# Fitting an antibody Fv to a DUF6465 family protein

A surface that mixes aromatic rings, small polar side chains and acidic groups asks a binder to cover nonpolar area without leaving buried polar atoms unpaired. That is the problem at this site, built largely from strands and an adjoining loop, on a DUF6465 family protein from Anaerostipes. All structures and outcomes here come from computation, not from an assay.

Target sequence: YKEKISSGKYFHNVLCLSEAKGMDINMKIYTEVQFQSHNVLVADVEKTVKEDIKSKGVKLNSLSSLEIYYQPENLSVFYVAKAKDGTSISNDEPLSIE

Starting Fv: VH: QVQLVQSGAEVKKPGSSVKVSCKASGGSIKFQAISWVRQAPGQGLEWMGWIFLILDLTNYAQKFQGRVIITADESSNTAYMELNSLKSEDTAVYYCAKIAMFIITPSGGIESGYFSIWGQGTMVTVSS VL: DIVLTQTPLSLPVSLGDQASISCRSSQSLVSSYGGTALHWYLQKPGQSPKLLIYKASNRFSGVPDRFSGSGSGTDFTLKISRVEAEDLGVYFCSQSLANSPTTFGAGTKLELK

The two are predicted to dock like this:
Amino acid sequence: YKEKISSGKYFHNVLCLSEAKGMDINMKIYTEVQFQSHNVLVADVEKTVKEDIKSKGVKLNSLSSLEIYYQPENLSVFYVAKAKDGTSISNDEPLSIE
Amino acid sequence: QVQLVQSGAEVKKPGSSVKVSCKASGGSIKFQAISWVRQAPGQGLEWMGWIFLILDLTNYAQKFQGRVIITADESSNTAYMELNSLKSEDTAVYYCAKIAMFIITPSGGIESGYFSIWGQGTMVTVSS
Amino acid sequence: DIVLTQTPLSLPVSLGDQASISCRSSQSLVSSYGGTALHWYLQKPGQSPKLLIYKASNRFSGVPDRFSGSGSGTDFTLKISRVEAEDLGVYFCSQSLANSPTTFGAGTKLELK
């Protein structure tokens, strides 16, 4: 089962906050998944995942990759985080989006 | 929350096979680590193996290696345990259980997980 | 394999008693990934096991505070401060270190005198 992502809101603001390395363009991207009557910002999904990882005592800078799986039909999020030391961490309970 | 519902009791002859199902609801089996544990009548608990579908990992207890096959089917949201070459000592209640709060080690093992949710159990009787 | 030795195997009690169940491991259960890989389950007659305590001392959701777990390394204890009828059944400890198969203690039957 796959859901097409459509952005109901696009903010094409380019914003670079890193000491403005002399380049130019900072762009804030807002991506929203719209499924039936449920609209969810990807940023909120990412925030929820990062908070769960931190609650387990895991530092985000120890990770080499983070795969996030959002199931819009259930408003549920799962992830698999791989640490630089080769361990993998996932959530055993679905994370609820707000 | 996840619930695990297992298939019904079975009576089998020695030498045959049994395949027990464990259907998940309230969550996708794809993201669950599912363990199988059995309990002979009046006996303690014996771990058989586990599957973690999202990472395509399975692990079997050495005692059952070669006789047990643990699989999962995402489309039916169901895990399966098949035990072959049945003997009378395989008479037991077979449980599936969800493993919670675990880490996958670099060698592919599960560390520090615990069984948070159990199925109701499936009695398998091997008549001698 | 890691052997878990439970004592006693049978624990007769009266309602309202304190109860204490021991689990001793053949090797340390301290995880190199943090915490202690020792868990406690209760199996009531005719039911599947249910989780009580995870990682030695953490009560699982919905478990009454009269249950407490303690210990580290190789020696662990489950305590029930005031036994109620619903607490009767068989208690199992279990370990979950990755480089060893999951194992269980033989169980402690908590029963009325």

Numbering runs sequentially along each chain and follows no antibody scheme. Binder residues are marked VH or VL.

At the start, VH F31 and VH I54 cover a patch formed by target Y69, F78 and V80. CDR-H3 runs along the target from G86 to E93, with VH K98 forming salt bridges to target D92 and E93. VL Y33 rests against target T87. Each step is made on the best design so far and compared with it.

## CDR-H1 at the aromatic patch

Step 1 makes the swap VH F31->L, and the result is a far poorer predicted binder. The phenylalanine lies against target Y69 and F78, whereas the leucine variant cannot be placed reliably on the target, so its contacts are unknown. Leucine is still hydrophobic, which suggests that this patch needs the reach or flat face of a ring. VH F31 stays.

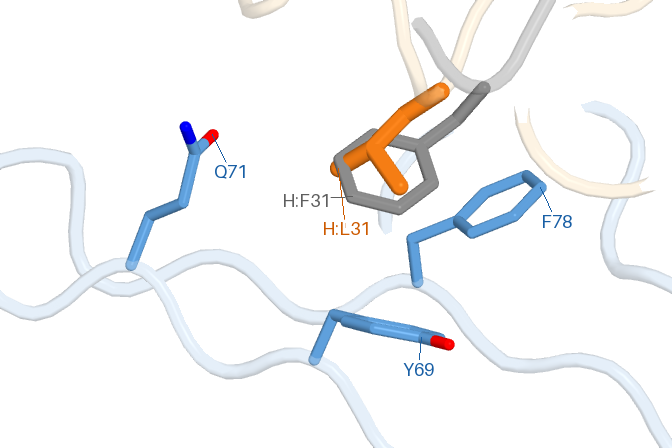
VH F31->L beside target Y69, Q71 and F78, with the old side chain in gray, the new one in orange and target residues in blue. Here and below, any dashes link polar atoms that lie close in one sampled model; the text counts only contacts that most of the models share.

## CDR-H3 along the strand and acidic loop

Step 2, VH I104->P, brings a large predicted loss. The isoleucine touches target S88 and shares a backbone-to-backbone hydrogen bond with it. With proline, no dependable binding arrangement emerges. Proline lacks an amide hydrogen and restricts the main chain, so it plausibly prevents this pairing with the target strand. The swap is dropped.

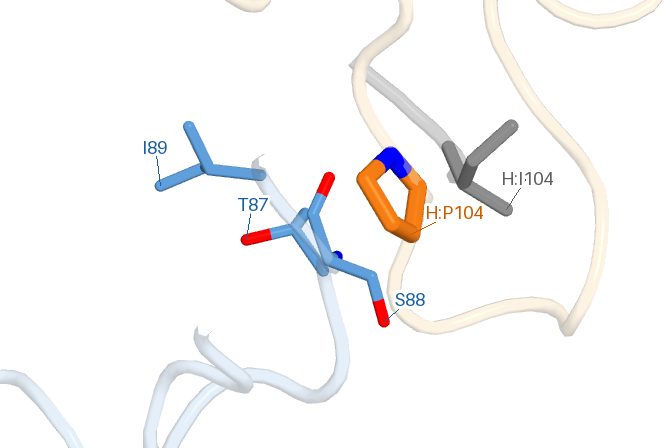
VH I104->P, laid onto the earlier design's pose, with target T87, S88 and I89.

In step 3, VH M101->A comes out ahead in the prediction. Methionine leans on target D92 while its backbone hydrogen-bonds to the same residue. Alanine keeps the bond and gives up the packing. A long, flexible, nonpolar side chain probably offers little beside a carboxylate, which prefers water or polar partners. VH A101 is carried forward.

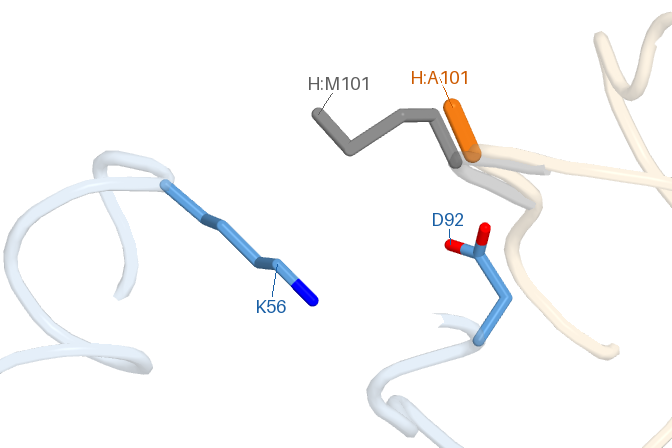
VH M101->A with target K56 and D92.

Step 4 tries VH I104->V, and predicted affinity rises. The backbone bond to target S88 survives, although the shorter side chain no longer presses against that residue. Elsewhere, VH Q32 gains a hydrogen bond to the backbone of target D92. Valine shares isoleucine's beta branching, which suits an extended chain, and its smaller size may let the loop settle more comfortably. The best design so far now holds VH A101 and VH V104.

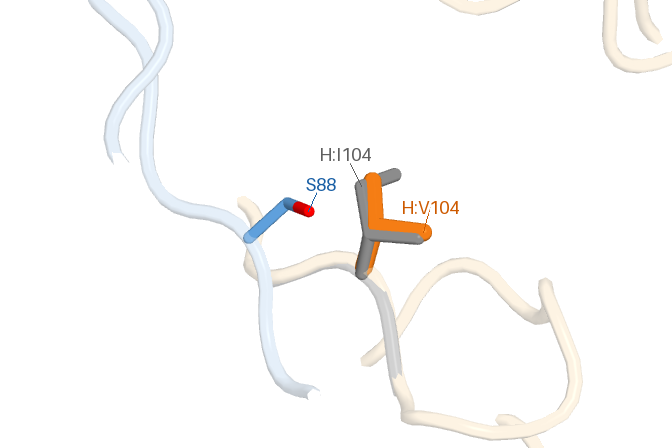
VH I104->V at target S88, with the old binder laid onto the new pose.

Step 5 combines VH I103->R + VL Y33->S and comes out behind in the prediction. Both original residues lie against target T87. Arginine maintains that contact, but the serine in CDR-L1 finds no lasting partner, and VH P106 also loses its contact with target T87. Thinner nonpolar cover around the threonine is a reasonable explanation, though the loss cannot be assigned to either swap alone. Neither is kept.

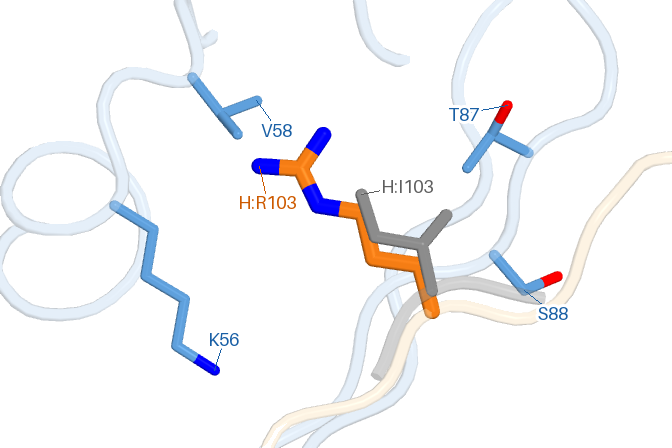
VH I103->R among target K56, V58, T87 and S88.

## CDR-H1 and CDR-H2 around target Y69

Step 6, VH K30->R, leaves predicted binding about level. The lysine in CDR-H1 only grazes target S6 and Y69, while arginine settles against Y69. A flat guanidinium group is a natural partner for an aromatic ring, yet the closer contact brings no clear benefit here. The best design so far is unchanged.

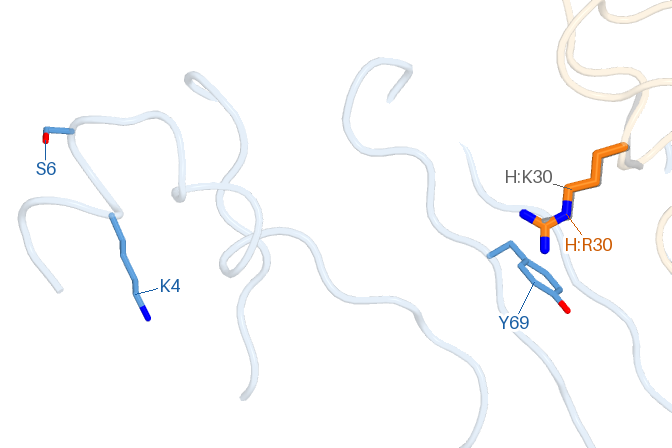
VH K30->R near target K4, S6 and Y69.

With VH I54->L in step 7, predicted affinity falls. Either side chain at this CDR-H2 position sits on target Y69 and V80, and the variant even adds a contact between VH L55 and target V80. The contacts therefore do not explain the loss. Moving the branch point may subtly worsen the fit or alter the loop's shape. VH I54 is retained.

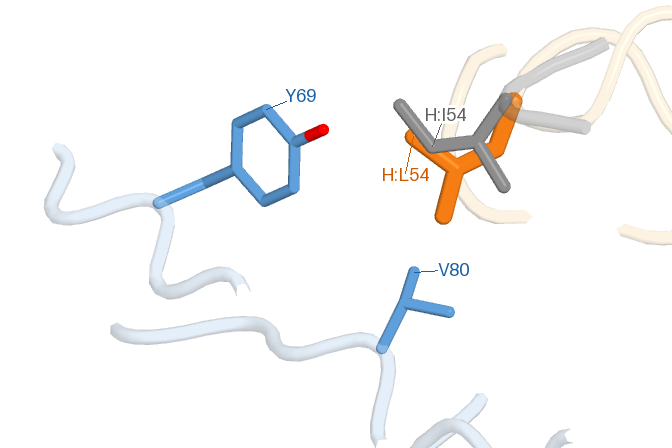
VH I54->L against target Y69 and V80.

## CDR-H3 and its neighbours, from target G86 to D92

Step 8 is VH T105->S, a predicted loss. Threonine and serine each make only glancing contact with target G86, so the interface offers no evident cause. Threonine's extra methyl group may help to shape CDR-H3 from within. The threonine stays.

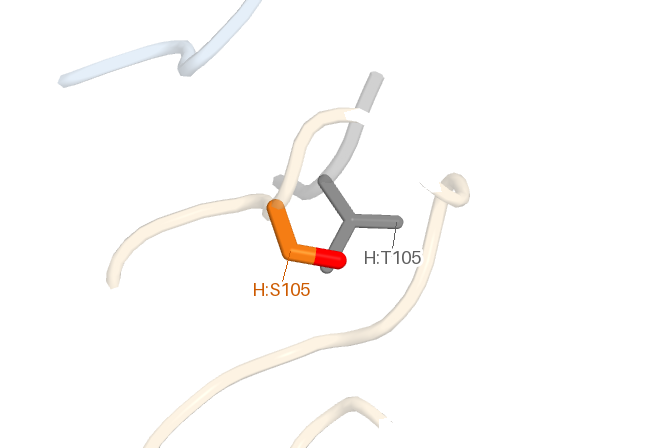
VH T105->S, with no target residue close enough to be drawn.

Step 9 pairs VH F52->Y + VH A101->R and yields a poorer predicted binder. In CDR-H2, tyrosine forms a hydrogen bond to target S90, which phenylalanine scarcely reaches. Arginine keeps the backbone bond to target D92 but makes no salt bridge with it. The cost might come from unrewarded bulk at VH 101 or from stripping water off the new hydroxyl, and this step cannot separate the two. Both swaps are dropped.

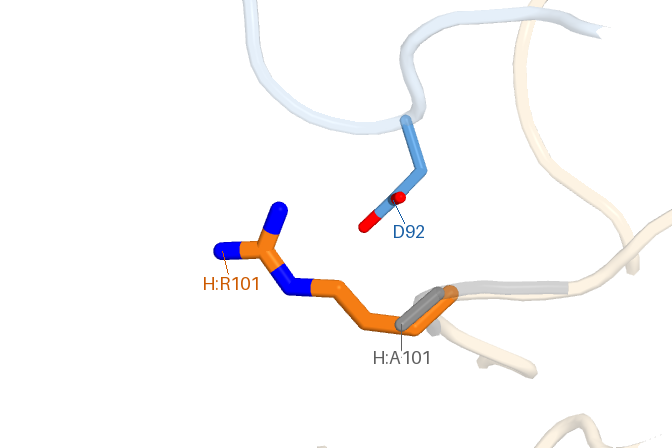
VH A101->R beside target D92.

Step 10, VH A100->I + VH F102->W, comes out far behind in the prediction. Beforehand, the alanine just brushes target D92 and the phenylalanine does the same at target S90. Afterwards, the Fv has no trustworthy placement. Both swaps add bulk where CDR-H3 passes the target, so crowding is plausible, but either or both could be responsible. Neither goes forward.

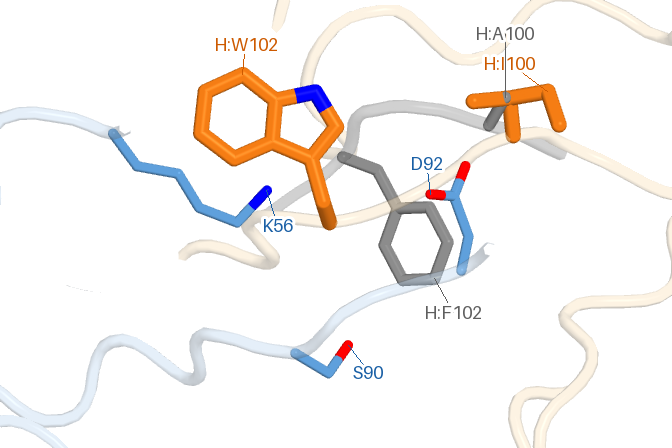
VH A100->I + VH F102->W with target K56, S90 and D92.

Step 11 makes VH K30->R + VH F102->S, for a predicted gain. Arginine again lies on target Y69. Where phenylalanine only skims target S90, serine pairs with it backbone to backbone, and also nestles against and hydrogen-bonds to K56 on a target helix. VH L55 gains contacts with target V80 and S88. Meanwhile, target D92 loses its hydrogen bond from VH Q32, along with its salt bridge and packing with VH K98.

Since VH K30->R alone changes little in step 6, the serine is the likely source of the gain, although it may depend on the arginine. A small polar residue seems to let the loop approach the strand while giving the target lysine a partner, outweighing what is lost at target D92. Both swaps join the best design so far.

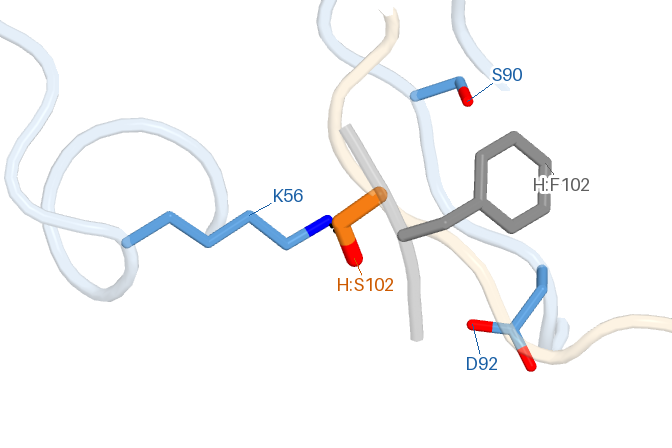
VH F102->S with target K56, S90 and D92, the old binder being laid onto the new pose.

Step 12 applies VH A101->M, restoring the starting residue, and predicted affinity falls sharply. By now the alanine has only faint contact with target S90, N91 and D92. Methionine likewise just grazes target S90 and D92, and the salt bridge from VH K98 to target D92 returns. These contacts do not account for so large a loss. Taken with step 3, the result suggests that a long side chain here hinders the seating of the loop, a reading that also fits step 9. VH A101 stays.

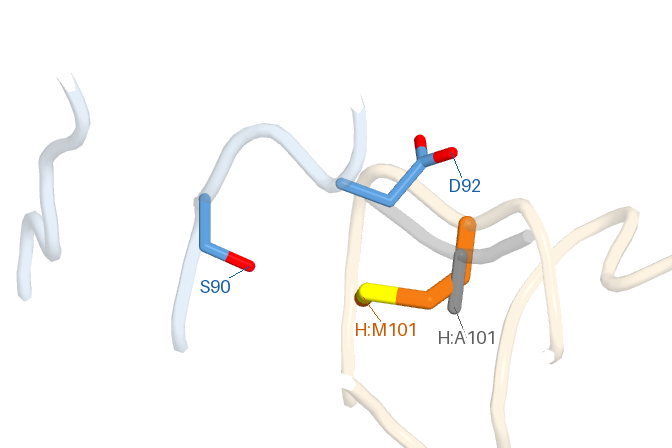
VH A101->M near target S90 and D92.

In step 13, VH V104->L gives a much poorer predicted binder. The backbone bond to target S88 persists, but VH L55 no longer rests on that serine. Leucine branches farther from the backbone than valine or isoleucine, so it may hold the extended chain less well or disturb nearby packing. The variants at this position together point to a compact, beta-branched residue with a free backbone amide. Valine is retained.

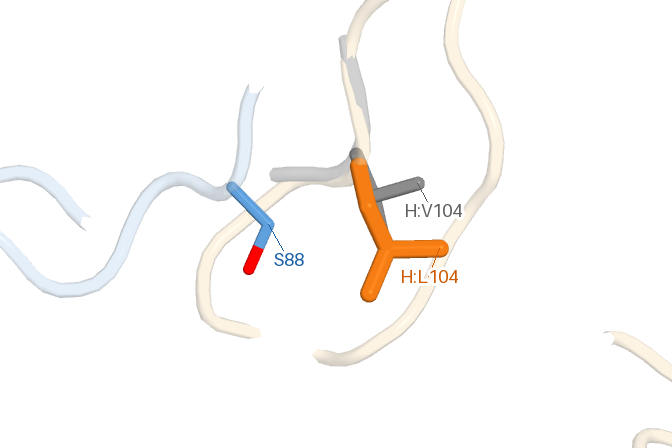
VH V104->L at target S88.

## CDR-H2 on the hydrophobic patch

Step 14 tests VH I54->L in the updated design, where it comes out behind in the prediction. Leucine covers target Y69 and V80 as isoleucine does, but VH R30 loses its hold on Y69. That may contribute, though it cannot explain step 7, which lacks the arginine. A loss in both backgrounds suggests a preference for isoleucine's shape, and VH I54 remains.

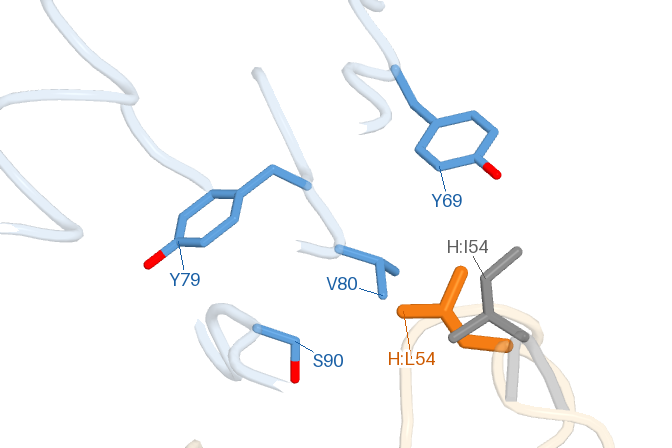
VH I54->L with target Y69, Y79, V80 and S90.

## CDR-H3 at the acidic loop

Step 15, VH A100->S, makes no appreciable difference to predicted affinity. Alanine hardly reaches target D92, whereas serine hydrogen-bonds to it. The new bond may simply replace those that both groups would otherwise make with water. The swap is not adopted.

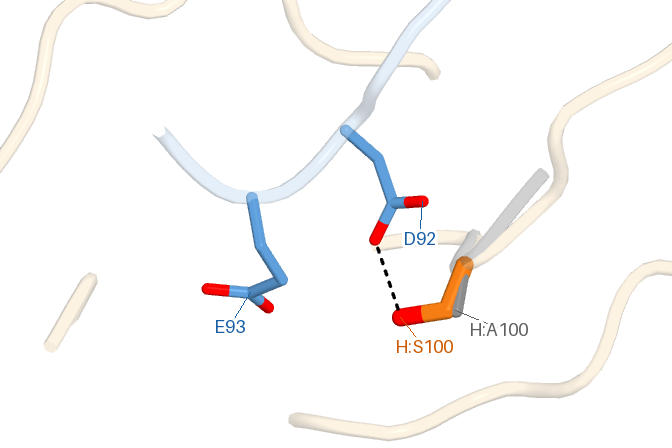
VH A100->S beside target D92 and E93.

## The whole interface

The best design overall comes from step 11 and carries VH K30->R + VH M101->A + VH F102->S + VH I104->V. It is a far better predicted binder than the starting Fv, although confidence in its modelled interface is only moderate.

Final Fv: VH: QVQLVQSGAEVKKPGSSVKVSCKASGGSIRFQAISWVRQAPGQGLEWMGWIFLILDLTNYAQKFQGRVIITADESSNTAYMELNSLKSEDTAVYYCAKIAASIVTPSGGIESGYFSIWGQGTMVTVSS VL: DIVLTQTPLSLPVSLGDQASISCRSSQSLVSSYGGTALHWYLQKPGQSPKLLIYKASNRFSGVPDRFSGSGSGTDFTLKISRVEAEDLGVYFCSQSLANSPTTFGAGTKLELK

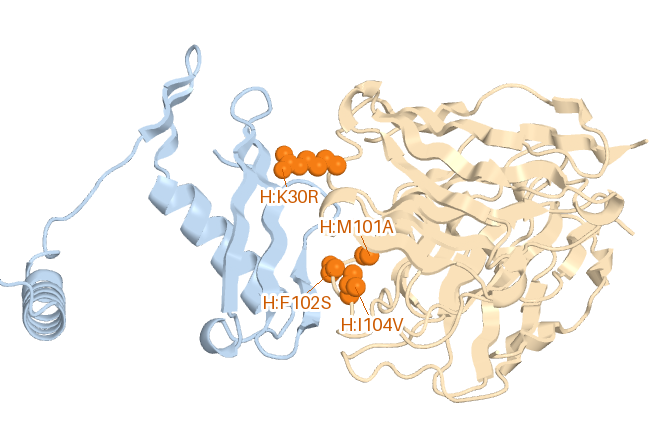
The whole final complex, with the target in pale blue, the binder in pale orange and the side chains that differ from the start as orange spheres.

On the patch of target Y69, F78 and V80, the predictions favor particular nonpolar shapes: an aromatic ring at VH 31 and isoleucine at VH 54, with VH L55 alongside. Arginine at VH 30 adds contact with target Y69 but is neutral by itself.

Along the target strand, they favor a CDR-H3 that pairs through its backbone and carries compact side chains. That means valine at VH 104 opposite target S88, serine at VH 102 meeting target S90 and K56, and alanine at VH 101. Threonine is preferred to serine at VH 105. VH P106 covers target G86 and T87, while VH K98 supplies a positive charge for target E93.

The predictions argue against leucine at VH 31, 54 or 104, proline at VH 104 and a long side chain at VH 101. On the weaker evidence of paired swaps, they also discourage added bulk at VH 100 and 102, and polar replacements around target T87. Extra bonds to target D92 are no reliable route to higher predicted affinity, which appears to depend more on side-chain shape and close backbone pairing.